# A nanobody against a Cyclobacteriaceae outer membrane β-barrel protein

The surface covered by this nanobody was a patch of β-strands and adjoining loops on an outer membrane protein from Cyclobacteriaceae. It mixed aromatic and aliphatic side chains with acidic loop residues and an arginine. All structures and outcomes here were computed, so statements about binding are predictions with no affinity measurements behind them.

Target sequence: MRYILILFFGLVSFGQAFSQVQVGVYHSGLSSQVGVGTNIEKKFFGEIRFLATDRLELDFGAEAIGQYNFYQSEWYNLHGGLMIGYYGDGAVGLPFGATIKPISAFQRLGILMEATPYILSDQFFLRGNIGLRMRLGGD

Starting nanobody: EVQLVESGGGLVQTGGSLRLSCTASGSLSELYKMGWYRQVPGTQYELVAGITNSGVTNYEDSVKGRFTISRDNAKNTLYLQMNSLKPEDTGMYYCAGRPDIDNPASWGQGTQVTVSS

Predicted structure:
């Protein structure tokens, strides 16, 4: 967790030279994730996430996610979309969730709460993600 | 929840062969990734061979060409065929399987493989 947060702050600093990029760090079950994506305030937005397990038998994955904001307000957005992942086998999922923007004067910072039903190896799973995301660059 | 039980270990001379088996309490198709790990005395665990549910395999460099991992879903069993065994292959061999990236792997109890000179 600590090293993920350090990486997150490093990415945030670098990303401020490039407008309208989003970065995030998330956690679910036994995996930690870092994500880079497009502006989360657009009607459609996308993200690439890299995942690693917290165990020493390291397992890595990558996900491509496309999402639609079907509700947007000052303090939260609700979104849903499609996830395609790869961890040695392919996975397909339907992420839906909320991005909470708890500071009205600083809406770049969001708390992600997301649920993703998905299929991996012909089995059904439900993933819950929580984490922080930040939109970088100008308004 | 899936329980794994290894068998097939033993004492064998250099150049010999062994076939390890790992039987699951549930369907092997519930595990998207399975593998054999070994712990050589005085070392950390290392992956020996892995196989995905789709059949993609990978091997540690020191065993390539000598060991073959396979799975038989009808028998609910994972195999490791070990040929041309060397004393360096001596260790405790574990079967492990993972249902997804967010759940812990299930581990067997291990089976001892001893290769004599």
């Amino acid at each position: 967790m600590r090293y993920i947060l350090i990486l997150f702050f490093g990415l945030v600093s670098f990303g401020q030279a490039f407008s309208q990029v989003q970065v995030g760090v998330y956690h679910s079950g036994l995996s930690s994730q870092v994500g880079v994506g497009t502006n989360i305030e657009k009607k459609f937005f996308g993200e690439i996430r890299f995942l690693a397990t917290d165990r020493l038998e390291l397992d890595f994955g990558a996900e491509a996610i496309g999402q639609y904001n079907f509700y947007q307000s000052e303090w939260y957005n609700l979104h849903g979309g499609l996830m395609i992942g790869y961890y040695g086998d392919g996975a397909v999922g339907l992420p839906f969730g909320a991005t909470i923007k708890p500071i009205s004067a600083f809406q770049r910072l969001g708390i992600l709460m997301e649920a993703t039903p998905y299929i991996l190896s012909d089995q059904f799973f439900l993933r819950g993600n929580i984490g922080l995301r930040m939109r970088l660059g100008g308004d | 929840e899936v329980q794994l039980v290894e068998s097939g270990g033993g004492l064998v001379q250099t150049g010999g062969s062994l076939r390890l088996s790992c039987t699951a309490s549930g369907s092997l198709s519930e595990l998207y990734k399975m593998g054999w790990y070994r712990q050589v005395p005085g070392t950390q665990y290392e992956l020996v061979a892995g196989i995905t549910n789709s059949g993609v395999t990978n091997y540690e460099d020191s065993v390539k060409g000598r060991f073959t991992i396979s799975r038989d879903n009808a028998k609910n069993t994972l195999y490791l065929q070990m040929n041309s065994l060397k004393p360096e292959d001596t260790g405790m061999y574990y079967c492990a399987g993972r249902p997804d990236i967010d759940n812990p792997a299930s581990w067997g109890q291990g089976t001892q493989v001893t290769v004599s000179s």

Residues are numbered sequentially along each chain, without an antibody numbering scheme. At the start, CDR1 lay against the target's Asp59, Tyr87, Leu120 and Gln123, and CDR2 met its Gly88, Asp89 and Ser121. CDR3 stretched from the target's Glu57 across Tyr118 and Phe125 to Ser28, Ser31 and Arg127. Each mutant was compared with the working design, the best one up to that point.

## P99A

This CDR3 swap was predicted to be advantageous. Ala99 rested on the target's Phe125 as proline had, while the binder's Asp102 gained a backbone hydrogen bond with target Leu30. Removing the proline ring may have let the loop settle differently, although the binder's Thr52, Ser54 and Asp100 lost hydrogen bonds. The mutant became the working design.

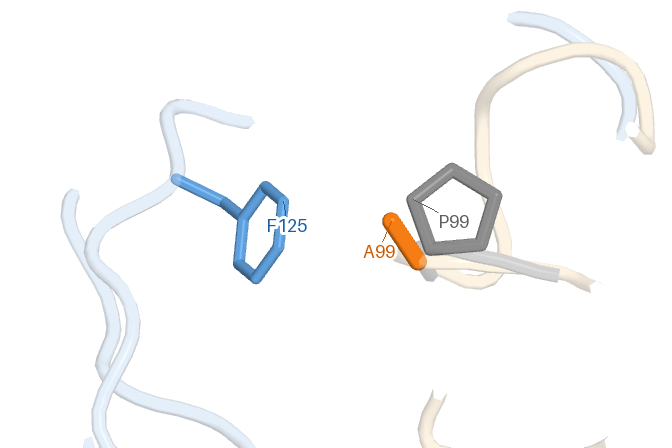
P99A beside target Phe125, with the old side chain in gray, the new one in orange and target residues in blue. Dashes in these pictures mark polar contacts in a single prediction; the text follows the consensus of the predictions, so the two can differ.

## A99S

Serine at the same position was predicted to be tolerated. It only grazed the target's Leu120 and Phe125, but hydrogen bonds returned from binder Lys33 to the backbone of target Tyr87 and from binder Asp100 to target Tyr118. These may have offset the looser packing. Ala99 stayed.

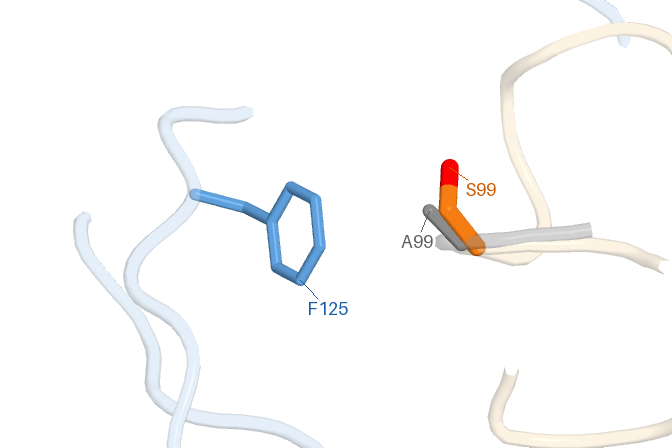
A99S near target Phe125.

## A99I and D102L

Together, these CDR3 swaps were predicted to be damaging, and the mutant could not be placed reliably on the target. Asp102 had hydrogen-bonded to the target's Ser28 and Ser31 and formed a salt bridge with its Arg127, none of which a leucine side chain can do. Isoleucine also added bulk where alanine had met target Phe125. Either could have been responsible, and both were dropped.

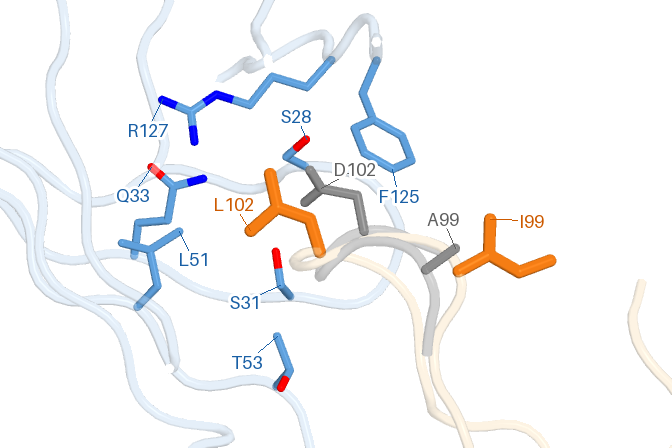
A99I and D102L among target Ser28, Ser31, Phe125 and Arg127.

## D100Q

Glutamine at CDR3 position 100 was predicted to be harmless. It lay on the target's Phe125, like the aspartate, and added a hydrogen bond to Tyr118, while binder Ala99 lost its packing. The site apparently accepted a longer, neutral polar group, but Asp100 was retained.

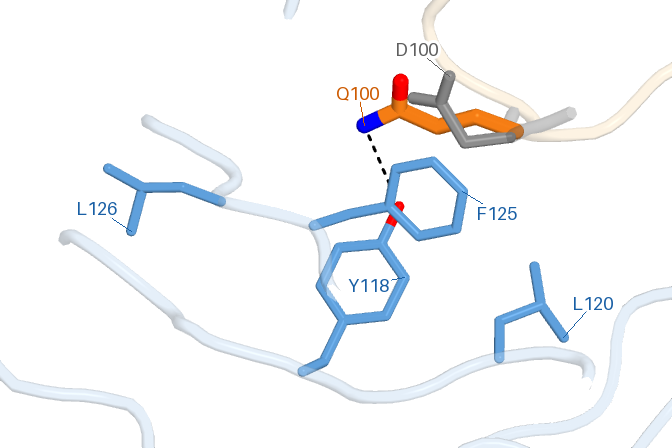
D100Q with target Tyr118, Leu120 and Phe125.

## S54H and I101Y

Predicted affinity was lower with this pair, and no dependable bound arrangement emerged. Ser54 in CDR2 had only brushed the target's Gly88 and Asp89, whereas Ile101 in CDR3 had nestled against its Thr53 and Tyr87. Both swaps introduced larger rings with polar groups, which may have been hard to accommodate. Their effects could not be separated, and neither was kept.

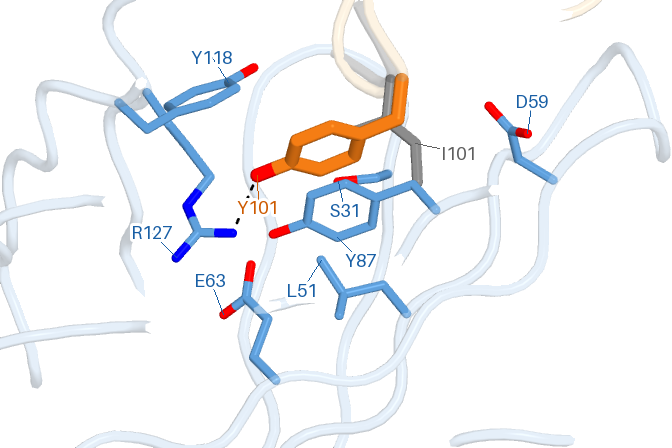
I101Y among target Ser31, Leu51, Asp59 and Tyr87.

## L31R

This CDR1 swap left predicted affinity essentially unchanged. Arginine, like leucine, made only glancing contact with the target's Gln123, suggesting a peripheral position where charge mattered little. Binder Tyr32 and Ser54 gained contacts with target Asp89, while Asp102 in CDR3 lost its backbone bond to target Leu30. The binder kept Leu31.

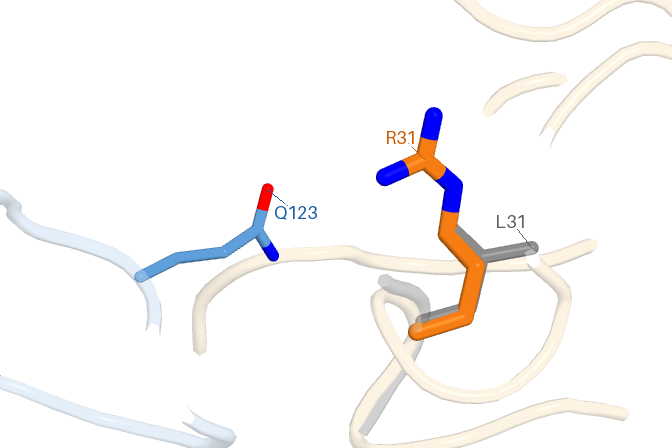
L31R beside target Gln123.

## N103H

Histidine at CDR3 position 103 was predicted to be tolerated. Asparagine had skimmed the target's Leu30, and the ring skimmed both Leu30 and Phe125 without settling on either. Gains elsewhere, including a hydrogen bond from binder Asp100 to target Tyr118, brought no clear benefit, so the swap was set aside.

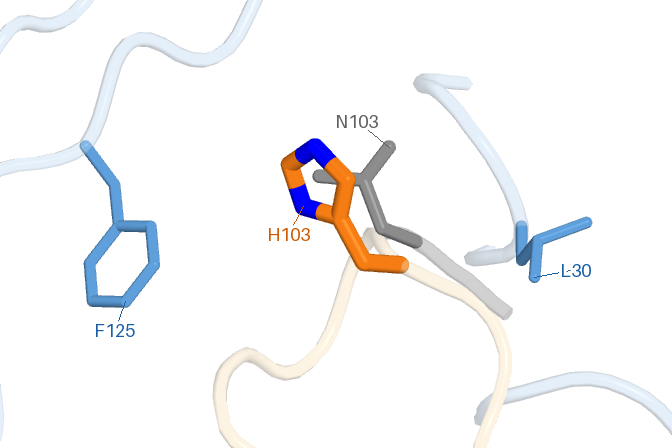
N103H near target Leu30 and Phe125.

## I101F

The I101F swap was predicted to be harmless. Isoleucine had packed against the target's Thr53 and Tyr87, and phenylalanine extended this to Ser31, Leu51, Ala52, Asp59, Phe60 and Gly61. There was evidently room for a nonpolar ring, yet the broader contact gave no predicted advantage. Ile101 remained.

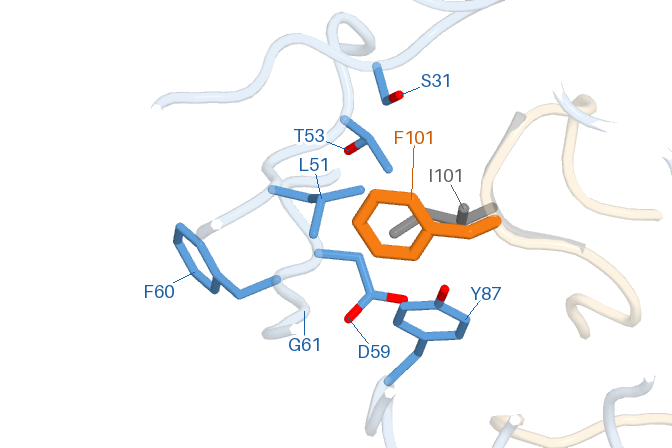
I101F against target Ser31, Leu51, Thr53, Phe60 and Tyr87.

## N103K

Predicted affinity was higher with lysine at position 103. Its own contact did not explain this, since it hardly reached the target's Leu30, just like asparagine. Elsewhere, binder Arg98 gained a salt bridge with target Asp59, and binder Ser54 and Asp100 hydrogen-bonded to target Tyr86 and Tyr118, respectively. Ala99 lost its packing and Asp102 a backbone bond.

The benefit may have come from that rearrangement, or from adding positive charge near a largely acidic patch. Lys103 joined Ala99 in the working design.

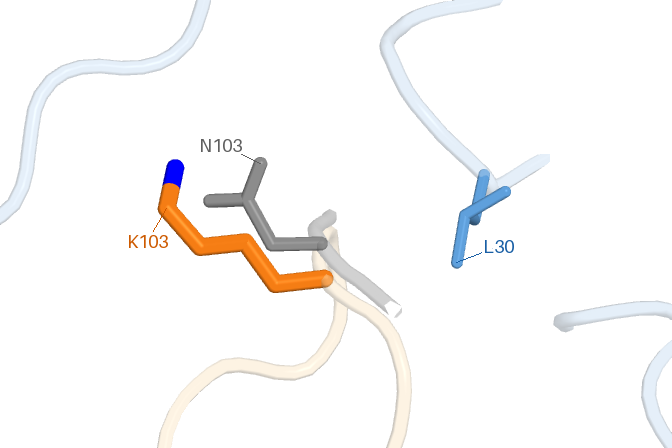
N103K beside target Leu30.

## Y32F and D102G

This combination was predicted to be severely damaging. In CDR1, Phe32 still lay on the target's Tyr87 and Leu120 but lacked the hydroxyl that had bonded to Asp59. In CDR3, Gly102 only brushed target residues 28 to 31, where aspartate had made a network of hydrogen bonds, and it lost contact with target Arg127. Losing that network was a plausible cause, though the pairing left each swap's share uncertain. Both were discarded.

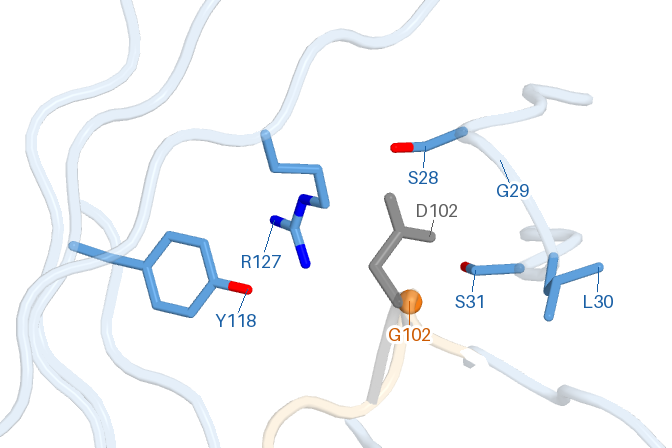
D102G with target Ser28, Gly29, Leu30, Ser31 and Arg127.

## I101F with Lys103 in place

On the updated working design, I101F was again predicted to be tolerated. Isoleucine here packed only on the target's Tyr87, while phenylalanine also covered Ser31, Leu51 to Thr53, Phe60 and Gly61. The salt bridge between binder Arg98 and target Asp59 disappeared, perhaps cancelling any gain. Isoleucine was kept.

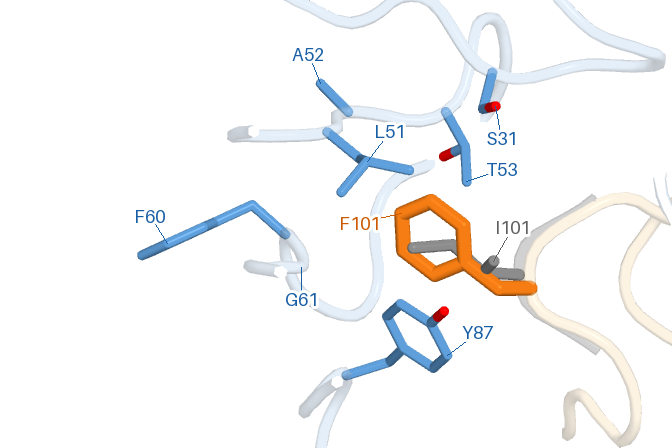
I101F among target Ser31, Leu51, Thr53, Phe60 and Tyr87.

## Y32K

Lysine at CDR1 position 32 was predicted to be helpful. It gave up tyrosine's hydrogen bond to the target's Asp59, kept the packing on Tyr87, Gly88 and Leu120, and reached Ser121 and a hydrogen bond with Gln123. Next door, binder Lys33 gained packing on target Tyr87 and Gly88 and a bond to the Phe60 backbone.

Lysine's hydrocarbon stem could apparently stand in for the ring while its amine found a new partner. The result also suggested that the lost hydroxyl was the lesser problem in the Y32F and D102G mutant. Lys32 was carried forward.

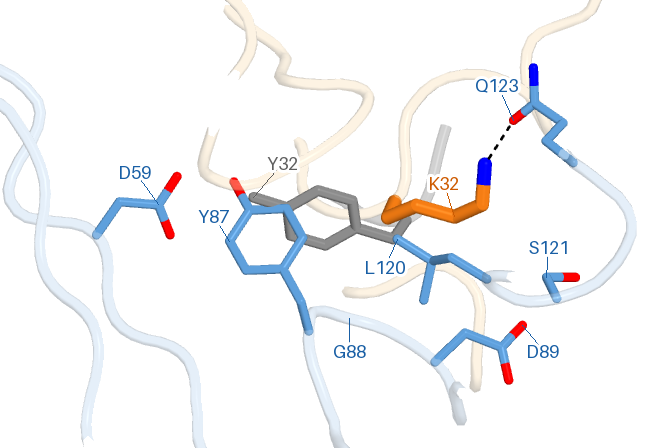
Y32K with target Asp59, Tyr87, Leu120, Ser121 and Gln123.

## R98Q

Predicted affinity was much lower with glutamine at CDR3 position 98, and the model found no convincing way to dock it. Arginine had lain along the target's Thr53 and Tyr87 and formed a salt bridge with Asp59. Shorter and uncharged, glutamine probably could not supply that combination. Arg98 stayed.

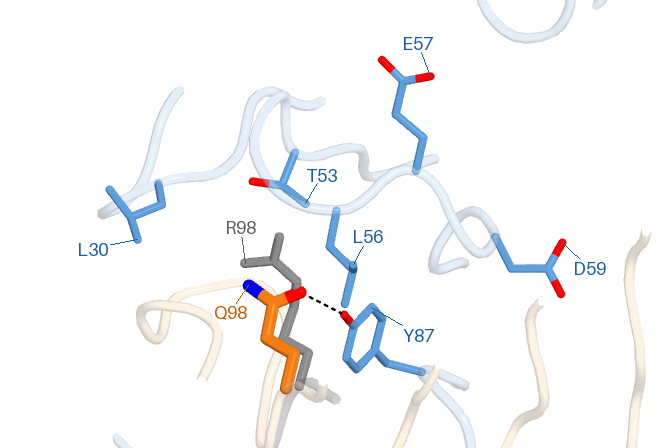
R98Q near target Thr53, Glu57, Asp59 and Tyr87.

## R98F

Phenylalanine at this position was also predicted to be very harmful. It held no lasting contact with the target, losing both arginine's packing and its salt bridge to Asp59, and binder Lys32 slipped off target Gly88. Since neither a polar amide nor an aromatic ring served, the site seemed to need arginine's reach and positive charge. The swap was rejected.

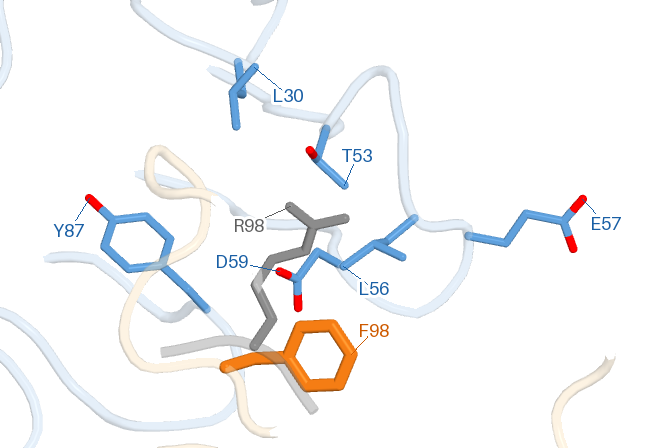
R98F near target Thr53, Glu57, Asp59 and Tyr87.

## S54T

This conservative CDR2 swap was predicted to be harmless. Threonine preserved the hydrogen bond to the target's Tyr86 and the backbone pairing with Gly88, trading another bond to Gly88 for packing on Asp89. Either small hydroxyl side chain appeared adequate, and Ser54 was retained.

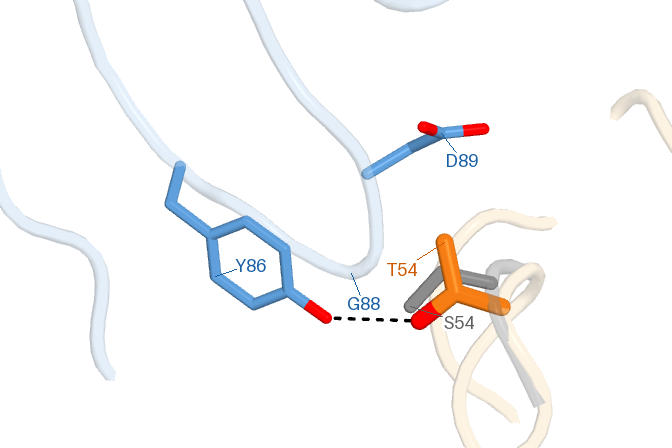
S54T with target Tyr86, Gly88 and Asp89.

## D100S

Predicted affinity held about level with serine at position 100. It kept aspartate's hydrogen bond to the target's Tyr118 and packing on Phe125, but lost the packing on Tyr118 and Leu120 and the salt bridge with Arg127. Binder Asp102 gained contact with target Tyr118 at the expense of bonds to Leu30 and Ser31. As with glutamine, the charge at position 100 seemed dispensable. The working design was unchanged.

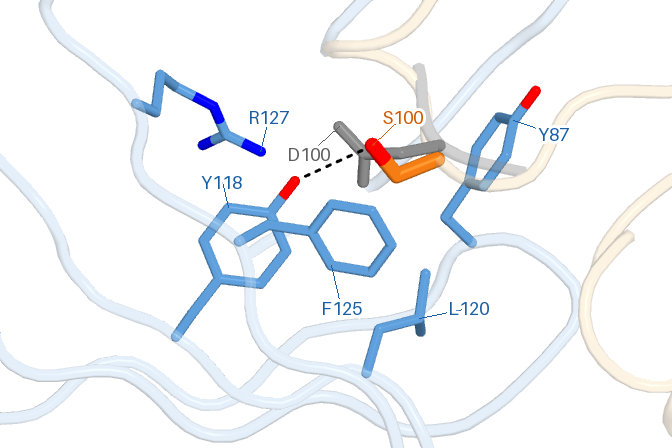
D100S among target Tyr118, Leu120, Phe125 and Arg127.

## D102Y

Tyrosine at position 102 was predicted to be strongly damaging. Its ring packed on the target's Ser28, Ser31, Leu51, Tyr118 and Arg127, and it hydrogen-bonded to Gln33 and Arg127. However, aspartate's bonds to target Ser28, Leu30 and Ser31 vanished, along with the Arg127 salt bridges from both binder positions 100 and 102.

This single swap supported what the leucine and glycine pairs had suggested: a compact carboxylate probably suited this polar site, and extra packing could not replace it. Asp102 stayed.

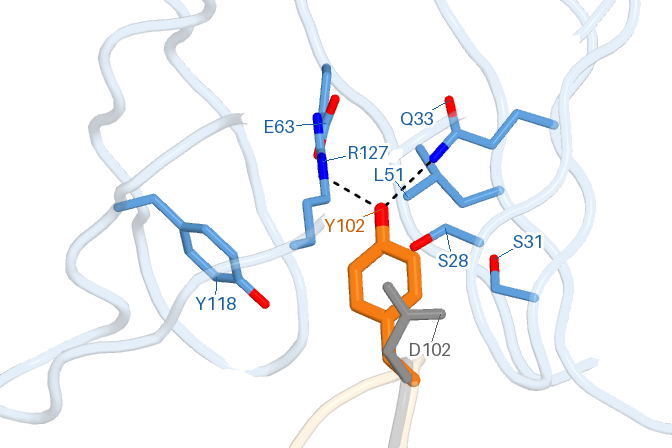
D102Y with target Ser28, Ser31, Gln33, Tyr118 and Arg127.

## T52E and V56I

These CDR2 swaps together were predicted to be advantageous. Glu52 kept threonine's packing on the target's Gly88 and reached Tyr86, both lying against it and hydrogen-bonding to it. Ile56, like valine, stayed at the fringe of that tyrosine. Binder Ser54 also gained packing on it, while Asp100 lost its salt bridge with target Arg127. The contacts pointed toward glutamate, but neither swap was tested alone. Both were kept.

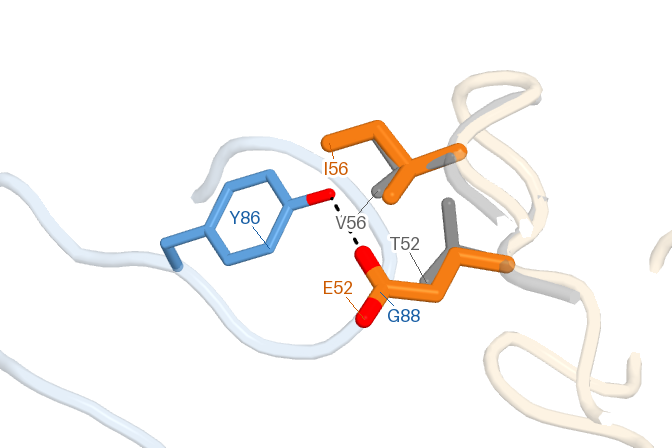
T52E and V56I beside target Tyr86 and Gly88.

## The resulting design

The best design overall carried Y32K, T52E, V56I, P99A and N103K. Its predicted affinity was far higher than that of the starting nanobody, and its interface was modelled with confidence.

Final nanobody: EVQLVESGGGLVQTGGSLRLSCTASGSLSELKKMGWYRQVPGTQYELVAGIENSGITNYEDSVKGRFTISRDNAKNTLYLQMNSLKPEDTGMYYCAGRADIDKPASWGQGTQVTVSS

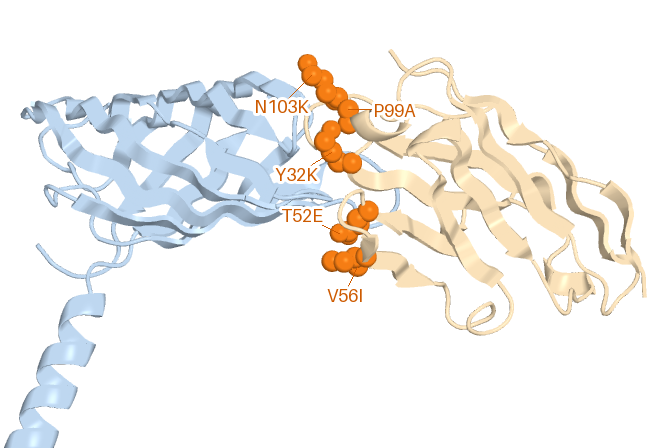
The whole final complex, with the target in pale blue, the binder in pale orange and side chains that differ from the start as orange spheres.

## What this target wants from a binder

The predictions favored two charged anchors in CDR3: Arg98 paired with the target's Asp59, and Asp102 set among its Ser28, Ser31 and Arg127. Between them, binder position 101 suited a nonpolar side chain, isoleucine or phenylalanine, against target Tyr87 and the nearby strands. Position 100 accepted various polar residues that could bond to target Tyr118. Small residues suited position 99, and lysine did best at 103, where it ended up against target Phe125.

In CDR1, the models favored Lys32 reaching across the target's Tyr87 and Leu120 to Gln123, with binder Lys33, never varied, pairing with target Asp59. In CDR2, they favored Glu52 together with Ile56, plus serine or threonine at 54, gathered around target Tyr86 and Gly88.

The predictions argued most strongly against replacing Arg98 or Asp102, even with aromatic rings. Isoleucine at 99, histidine at 54 and tyrosine at 101 deserved caution, though each appeared only in a damaging pair. Broader packing alone did not raise predicted affinity on this surface.